Engineer: How does a small helical binder cover a surface where aromatic and aliphatic side chains lie mixed with polar groups that need hydrogen-bond partners? The target is a CdiI immunity protein domain-containing protein from Actinomycetes, possibly just one domain of it, and the minibinder has 92 residues.

Target sequence: MDNLVRFIHARYEADCHAFAYVAQVFGGEALLDSHLPMLDLIDSLARDYTAMGPDDPRSAGLAHALRVLAQSYAEHPDYRQEWRP

Starting binder: SNKSKVEKVLEQLEKMDKSYKMLVELMKKKFEKTLEEAKEAPSKDVIEKLKSIIKGAKTFLGMVGLSKEVKEATEKVLKKAEKLLKKVKALN

Predicted starting complex, target first:
Amino acid sequence: MDNLVRFIHARYEADCHAFAYVAQVFGGEALLDSHLPMLDLIDSLARDYTAMGPDDPRSAGLAHALRVLAQSYAEHPDYRQEWRP
Amino acid sequence: SNKSKVEKVLEQLEKMDKSYKMLVELMKKKFEKTLEEAKEAPSKDVIEKLKSIIKGAKTFLGMVGLSKEVKEATEKVLKKAEKLLKKVKALN
Repeated sequence: MDNLVRFIHARYEADCHAFAYVAQVFGGEALLDSHLPMLDLIDSLARDYTAMGPDDPRSAGLAHALRVLAQSYAEHPDYRQEWRP
Repeated sequence: SNKSKVEKVLEQLEKMDKSYKMLVELMKKKFEKTLEEAKEAPSKDVIEKLKSIIKGAKTFLGMVGLSKEVKEATEKVLKKAEKLLKKVKALN
């Protein structure tokens, strides 16, 4: 799970940086506001999962949500097939 | 309100898609302005603007989560910019 969260965070952070460059080129810097909350939400989901422990009945649902988020990056070379939902 | 964090993630993904659509419109506007500049004077400044548009469009297409609509519109601008760049380079 820690590697899954690090992977997701790294991918969204890289996309944030890519979008920042693209927005600068085209004059859309105000559009970055749509990306910044996503990193905080990912971190919040990860903290909730860690705090639940393995026996919490909700942990499977959070793990599934994190795996769905990672699936968007399934073609990235650091993606691990065991993270499939 | 009291929405789950998963629902908040889904809502944020929708906001990101709207931002991508708005960016495509800005990309179209910058290309159209650069095209008008090229018609007036196919200068080195136009070449640099087209190179910037091309690099920006390629960088955007490398991102994950673009809808088919956003991808297709971006690819159209990219192809037009590449064709115009070839023409302007031939005049300089």

Analyst: Nothing here is measured; the structures and all effects on binding are computed. The binder's first helix runs across target Leu41, Met38, His35, Leu31 and Phe26, while its second helix and the following loop cover target Phe19, Tyr21 and Val22. Each mutant is made from and compared with the baseline, the best design so far, and its mutations carry forward only if it outperforms that baseline.

Engineer: What happens with binder Phe60 to Leu and Met63 to Leu?

Analyst: Predicted binding is about the same. In the second helix, Leu60 keeps the ring's contact with target Val22 but loses Phe19. In the loop, Leu63 still meets target Asp15 and Phe19 but leaves Ala18. Leucines apparently cover this patch well enough.

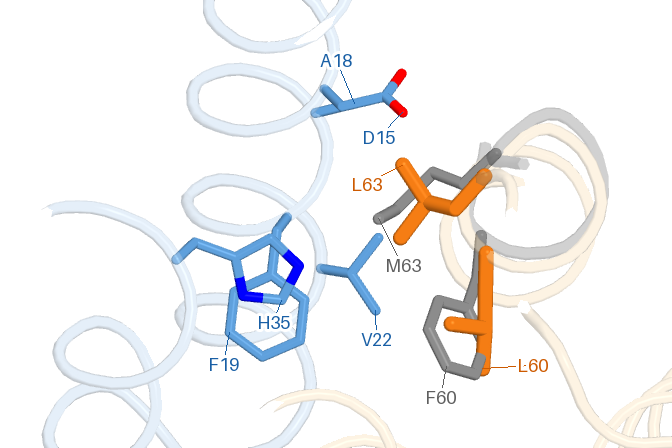
Binder Phe60 to Leu and Met63 to Leu are shown near target Asp15, Ala18, Phe19 and Val22, with old side chains gray, new ones orange and target residues blue. The close-ups each come from a single predicted structure, whose polar contacts are dashed; some don't hold up in repeat predictions, and the text doesn't count them.

Engineer: And Leu13 to Lys with Leu26 to Lys, both in the binder's first helix?

Analyst: The mutant roughly ties the baseline in silico. Leu13 rests against target Met38, whereas Lys13 only grazes it, Tyr12 and Ser72. Lys26 lies against target Gly27, Gly28 and Leu31, which the leucine hardly reaches. A loss and a gain may cancel.

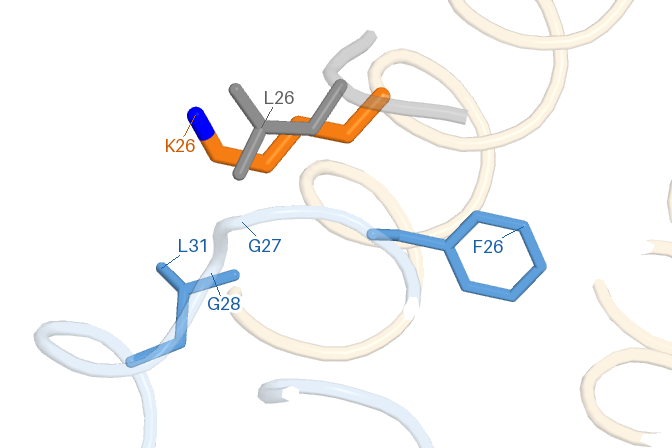
Binder Leu26 to Lys is shown beside target Phe26, Gly27, Gly28 and Leu31.

Engineer: What about binder Gln12 to Ser?

Analyst: Modelled binding hardly changes. From the first helix, Gln12 hydrogen-bonds to the backbone of target Ser34 and touches Pro37, Met38 and Leu41. The short serine keeps only Met38, and binder Lys5 loses its hydrogen bond to target Ser44 and some packing. Those contacts seem dispensable here.

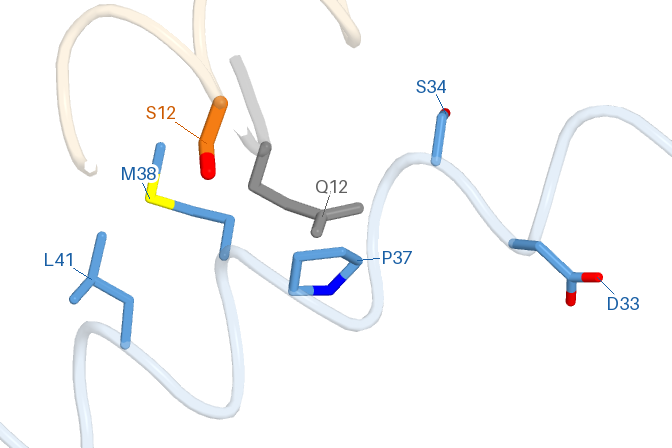
Binder Gln12 to Ser appears with target Ser34, Pro37, Met38 and Leu41.

Engineer: How does Met27 to Phe fare, further along that binder helix?

Analyst: It underperforms in silico. The ring keeps methionine's contact with target Phe26 and adds Val22, but binder Leu23 loses its hold on target Phe26. A rigid ring may gain its contact at a neighbor's expense.

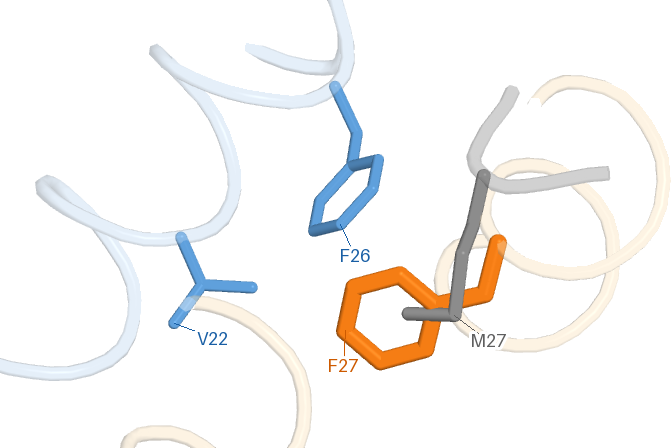
Binder Met27 to Phe is drawn with target Val22 and Phe26.

Engineer: Suppose the binder takes Gln12 to Met and Met22 to Ile.

Analyst: The prediction is essentially level. Met12 retains target Pro37 and Met38 but gives up Leu41 and the Ser34 backbone bond, for which it has no side-chain donor. Ile22 meets target Leu31 as methionine does, so either nonpolar side chain seems to serve.

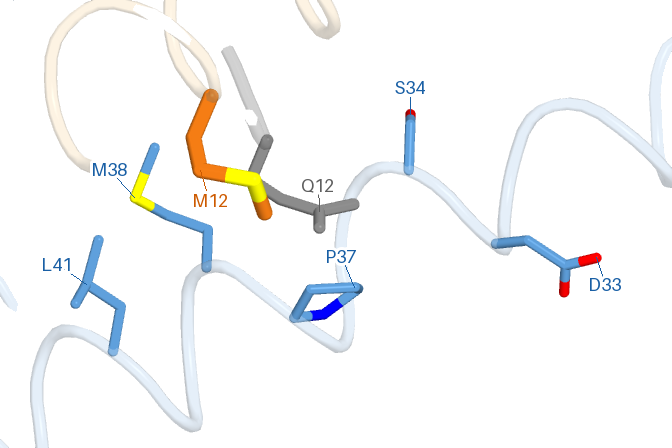
Binder Gln12 to Met is shown near target Ser34, Pro37, Met38 and Leu41.

Engineer: What do binder Leu13 to Arg and Tyr20 to Asn do?

Analyst: Together they are predicted to strengthen binding, and both enter the baseline. Arg13 keeps leucine's contact with target Met38 and also reaches Leu69. Arginine's long stem can pack while its charged tip seeks water or polar partners. Asn20, also in the first helix, preserves tyrosine's hydrogen bond to target His35 but sheds the ring's packing against Phe19 and His35. The extra reach or the reduced bulk could help, but neither mutation is isolated.

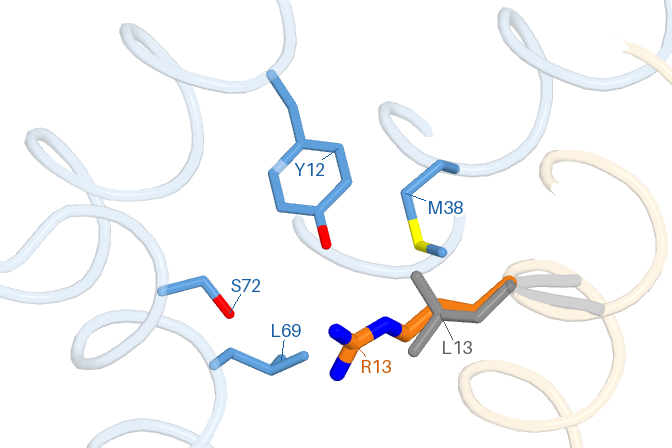
Binder Leu13 to Arg appears among target Tyr12, Met38, Leu69 and Ser72.

Engineer: From there, what about binder Asn20 to His and Thr59 to Phe?

Analyst: This mutant matches the baseline in silico. His20 keeps the bond to target His35 and adds Phe19, while Phe59 in the second helix holds target Tyr21 and Val22 but loses Ala18. Binder Arg13 gains hydrogen bonds to target Tyr12 and Tyr73, yet binder Lys8 and Lys55 leave target Leu41 and Tyr21, respectively. It looks like an even trade.

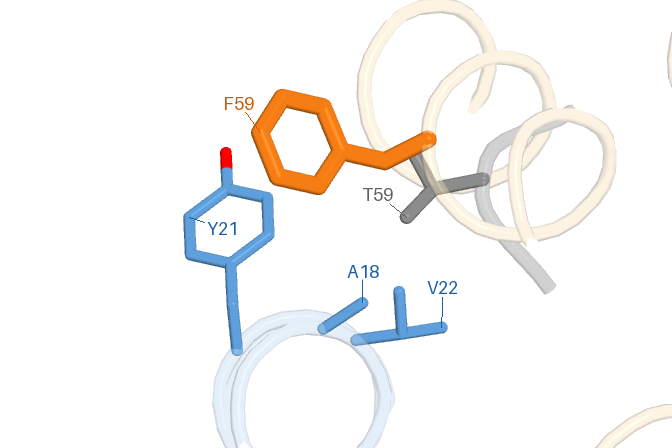
Binder Thr59 to Phe is drawn beside target Ala18, Tyr21 and Val22.

Engineer: And Gly56 to Tyr with Thr59 to Ile, in the binder's second helix?

Analyst: No clear change in binding is predicted. Tyr56 covers target Tyr21, Val22, Val25 and Phe26, a patch glycine scarcely reaches, and Ile59 keeps threonine's partners. However, binder Lys30 loses its bond to the target Val25 backbone, and binder Leu23 and Lys55 lose some packing. Filling this space may simply displace existing contacts.

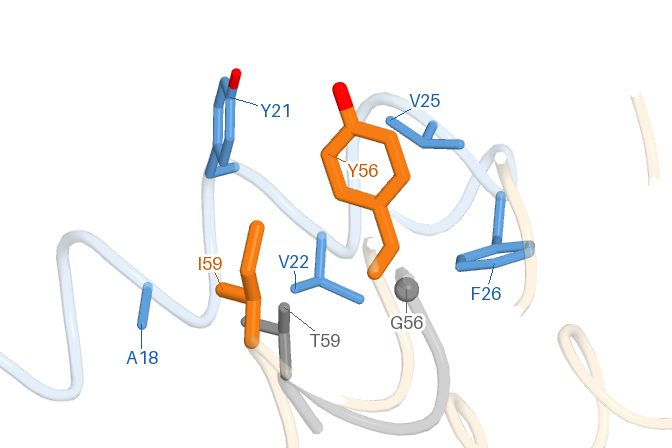
Binder Gly56 to Tyr and Thr59 to Ile are shown with target Ala18, Tyr21, Val22, Val25 and Phe26.

Engineer: What follows from binder Ser19 to Thr and Leu23 to Asn?

Analyst: The pair is predicted to weaken binding. In the first helix, Leu23 nestles among target Phe19, Val22, Phe26 and Leu31, and Asn23 keeps only Phe19. Thr19 makes closer contact than serine, including a hydrogen bond to target Ser34. Placing a polar amide in a hydrophobic cluster is a plausible cost, though threonine may contribute.

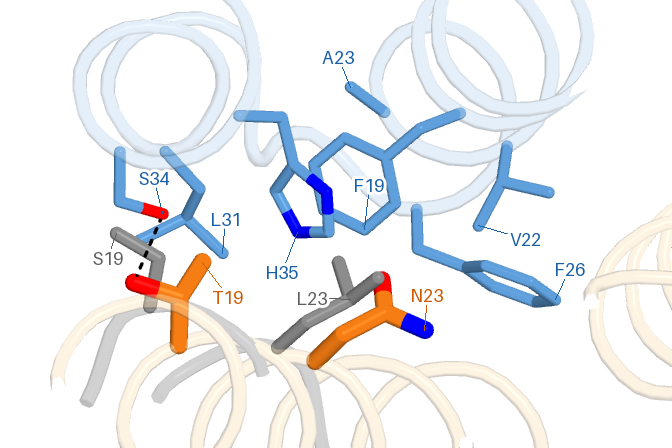
Binder Ser19 to Thr and Leu23 to Asn appear with target Phe19, Val22, Phe26, Leu31 and Ser34.

Engineer: How about binder Gln12 to Leu?

Analyst: It performs much like the baseline in silico. Leucine retains target Pro37, Met38 and Leu41 without the Ser34 backbone bond, again suggesting that this bond is optional.

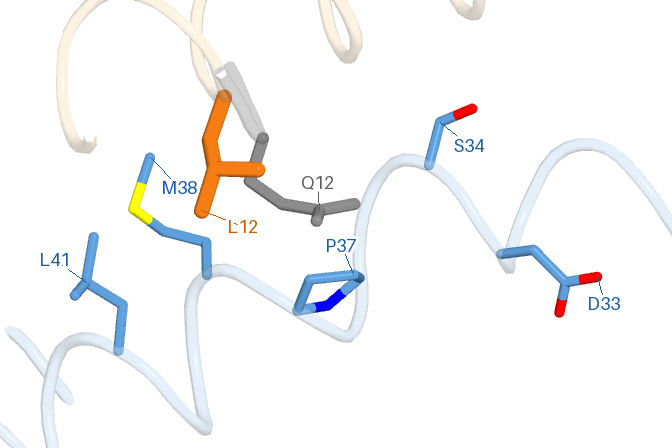
Binder Gln12 to Leu is drawn near target Ser34, Pro37, Met38 and Leu41.

Engineer: And binder Leu23 to Phe with Phe60 to Val?

Analyst: That mutant underperforms by a wide margin in silico. Phe23 keeps target Phe19, Val22 and Leu31 but exchanges Phe26 for Ala23. The smaller Val60 keeps target Val22 and loses Phe19. Both remain hydrophobic, so shape probably matters here, although these modest contact changes don't fully explain so large a drop or show which mutation causes it.

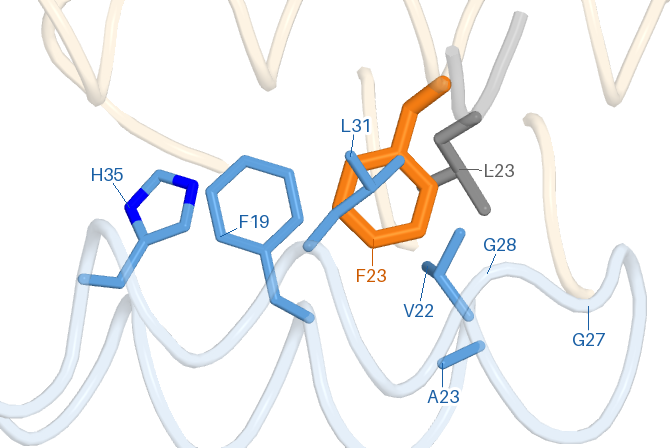
Binder Leu23 to Phe is shown among target Phe19, Val22, Ala23 and Leu31.

Engineer: What does binder Leu26 to Tyr do?

Analyst: Expected binding stays about level. Tyrosine spreads over target Phe26, Gly27, Gly28 and Leu31, all of which leucine only brushes. Covering more of this stretch seems to add little.

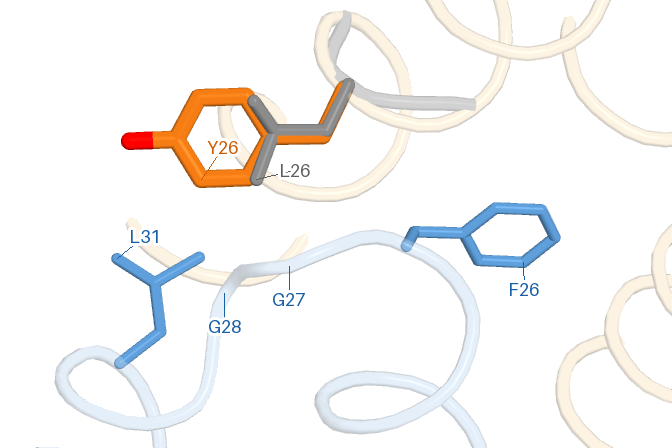
Binder Leu26 to Tyr appears beside target Phe26, Gly27, Gly28 and Leu31.

Engineer: And binder Gln12 to Tyr?

Analyst: Weaker binding is predicted. The ring keeps target Pro37 and Met38 but loses Leu41 and the Ser34 bond. Binder Arg13 also leaves target Met38, although the binder's Gly65 backbone gains a bond to target Asp15. Serine and methionine give up the same direct contacts without penalty on the earlier baseline, so the ring's bulk may be the trouble.

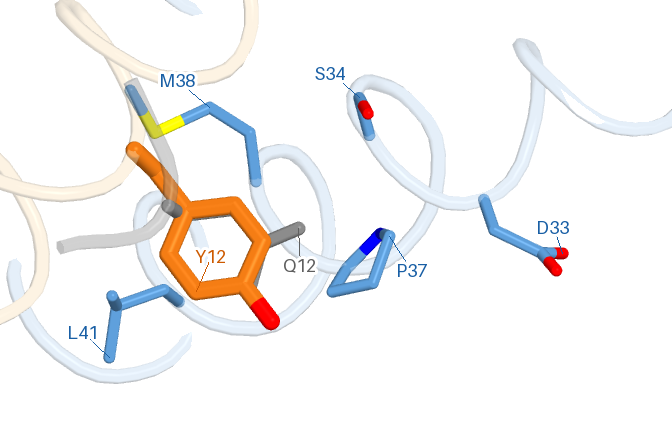
Binder Gln12 to Tyr is drawn with target Ser34, Pro37, Met38 and Leu41.

Engineer: How does the binder fare with Ser19 to Thr and Met27 to Leu?

Analyst: It underperforms the baseline in silico. Thr19 settles against target Ser34, which serine only skims, and Leu27 touches target Phe26 as methionine does. Nearby, binder Gln12 loses target Ser34 and Leu41, but such losses are tolerated elsewhere, so the contacts offer no clear explanation. Threonine's branching, less favorable in a helix, or a poorer leucine fit could be responsible.

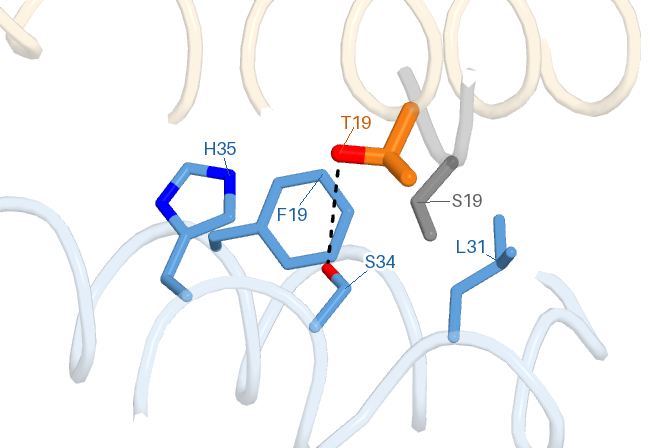
Binder Ser19 to Thr is shown near target Phe19, Leu31, Ser34 and His35.

Engineer: What about binder Ser19 to Ala with Asn20 to Tyr?

Analyst: These mutations are predicted to weaken binding. Ala19 rests on target Leu31, and Tyr20 regains packing against target Phe19 and His35 while keeping the hydrogen bond. Binder Arg13 also bonds to target Tyr12. Those gains don't account for the result; losing serine's hydroxyl or restoring the large ring might.

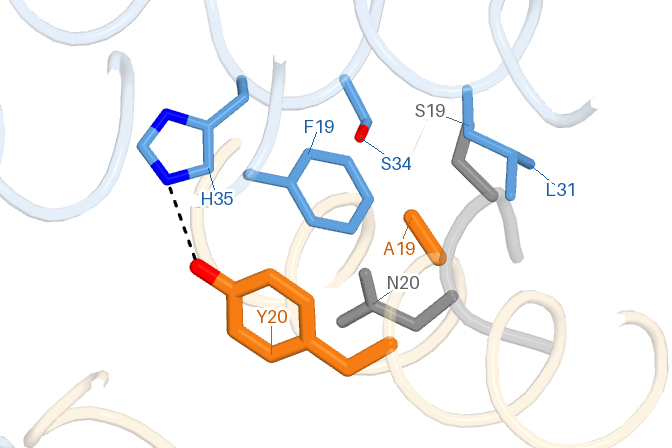
Binder Ser19 to Ala and Asn20 to Tyr appear with target Phe19, Leu31, Ser34 and His35.

Engineer: And Lys5 to Pro, near the start of the binder's first helix?

Analyst: It outperforms the baseline in silico and carries forward. Lys5 has a salt bridge to target Asp48, a hydrogen bond to Ser44 and packing against Leu45. Pro5 instead sits on target Gly61 and Leu62. Binder Val6 gains target His64, binder Arg13 bonds to the target Val68 backbone, and binder Ser19 bonds to target His35, while some packing on target Met38 and Leu41 disappears. Proline is often tolerated in a helix's first turn, and here it may let the helix settle differently.

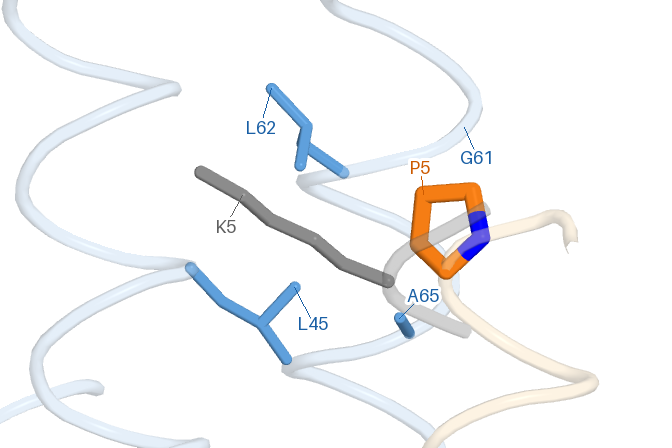
Binder Lys5 to Pro is shown near target Leu45, Gly61, Leu62 and Ala65, with the old binder laid onto the new pose.

Engineer: What happens with Gly65 to Asp in the binder's loop?

Analyst: Computed binding is about unchanged. Glycine has no lasting target contact, and aspartate only skirts target Tyr12, Asp15, Ser72 and Tyr73, while binder Val64 loses target Ser72. The carboxylate apparently finds no useful partner.

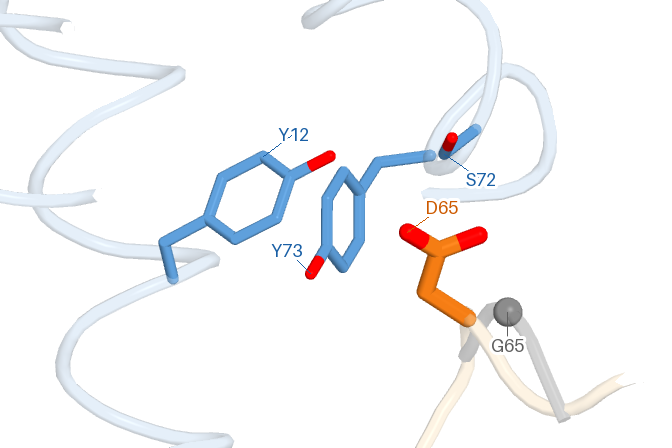
Binder Gly65 to Asp is drawn beside target Tyr12, Ser72 and Tyr73.

Engineer: Which design ranks highest overall?

Analyst: The binder carrying Lys5 to Pro, Leu13 to Arg and Tyr20 to Asn. It far outperforms the start in silico, and its interface is predicted with confidence.

Its sequence: SNKSPVEKVLEQREKMDKSNKMLVELMKKKFEKTLEEAKEAPSKDVIEKLKSIIKGAKTFLGMVGLSKEVKEATEKVLKKAEKLLKKVKALN

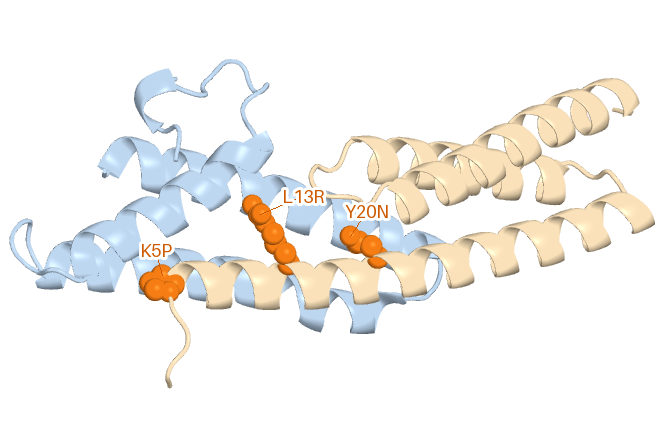
The whole complex is shown with the target pale blue, the binder pale orange, and binder Pro5, Arg13 and Asn20 as orange spheres.

Engineer: So what does this target want from a binder?

Analyst: The predictions favor a closely fitted hydrophobic group, binder Leu23, Met27 and Phe60, over target Phe19, Val22, Phe26 and Leu31. Beside it, they favor small polar side chains, binder Ser19 and Asn20, bonding to target His35. Binder Arg13 offers a long hydrogen-bond donor to target Ser72 and the Val68 backbone, and compact Pro5 suits target Gly61 and Leu62. Of these positions, only 5 and 27 are tested by single mutations.

Binder positions 22, 26, 56, 59, 63 and 65 tolerate the replacements tried, with no predicted gain. The models disfavor tyrosine at binder position 12 and phenylalanine at 27, along with every pair that replaces Ser19 or Leu23, above all Leu23 to Phe with Phe60 to Val. They appear to reward side chains that fit with their neighbors more than side chains that merely touch more of the target.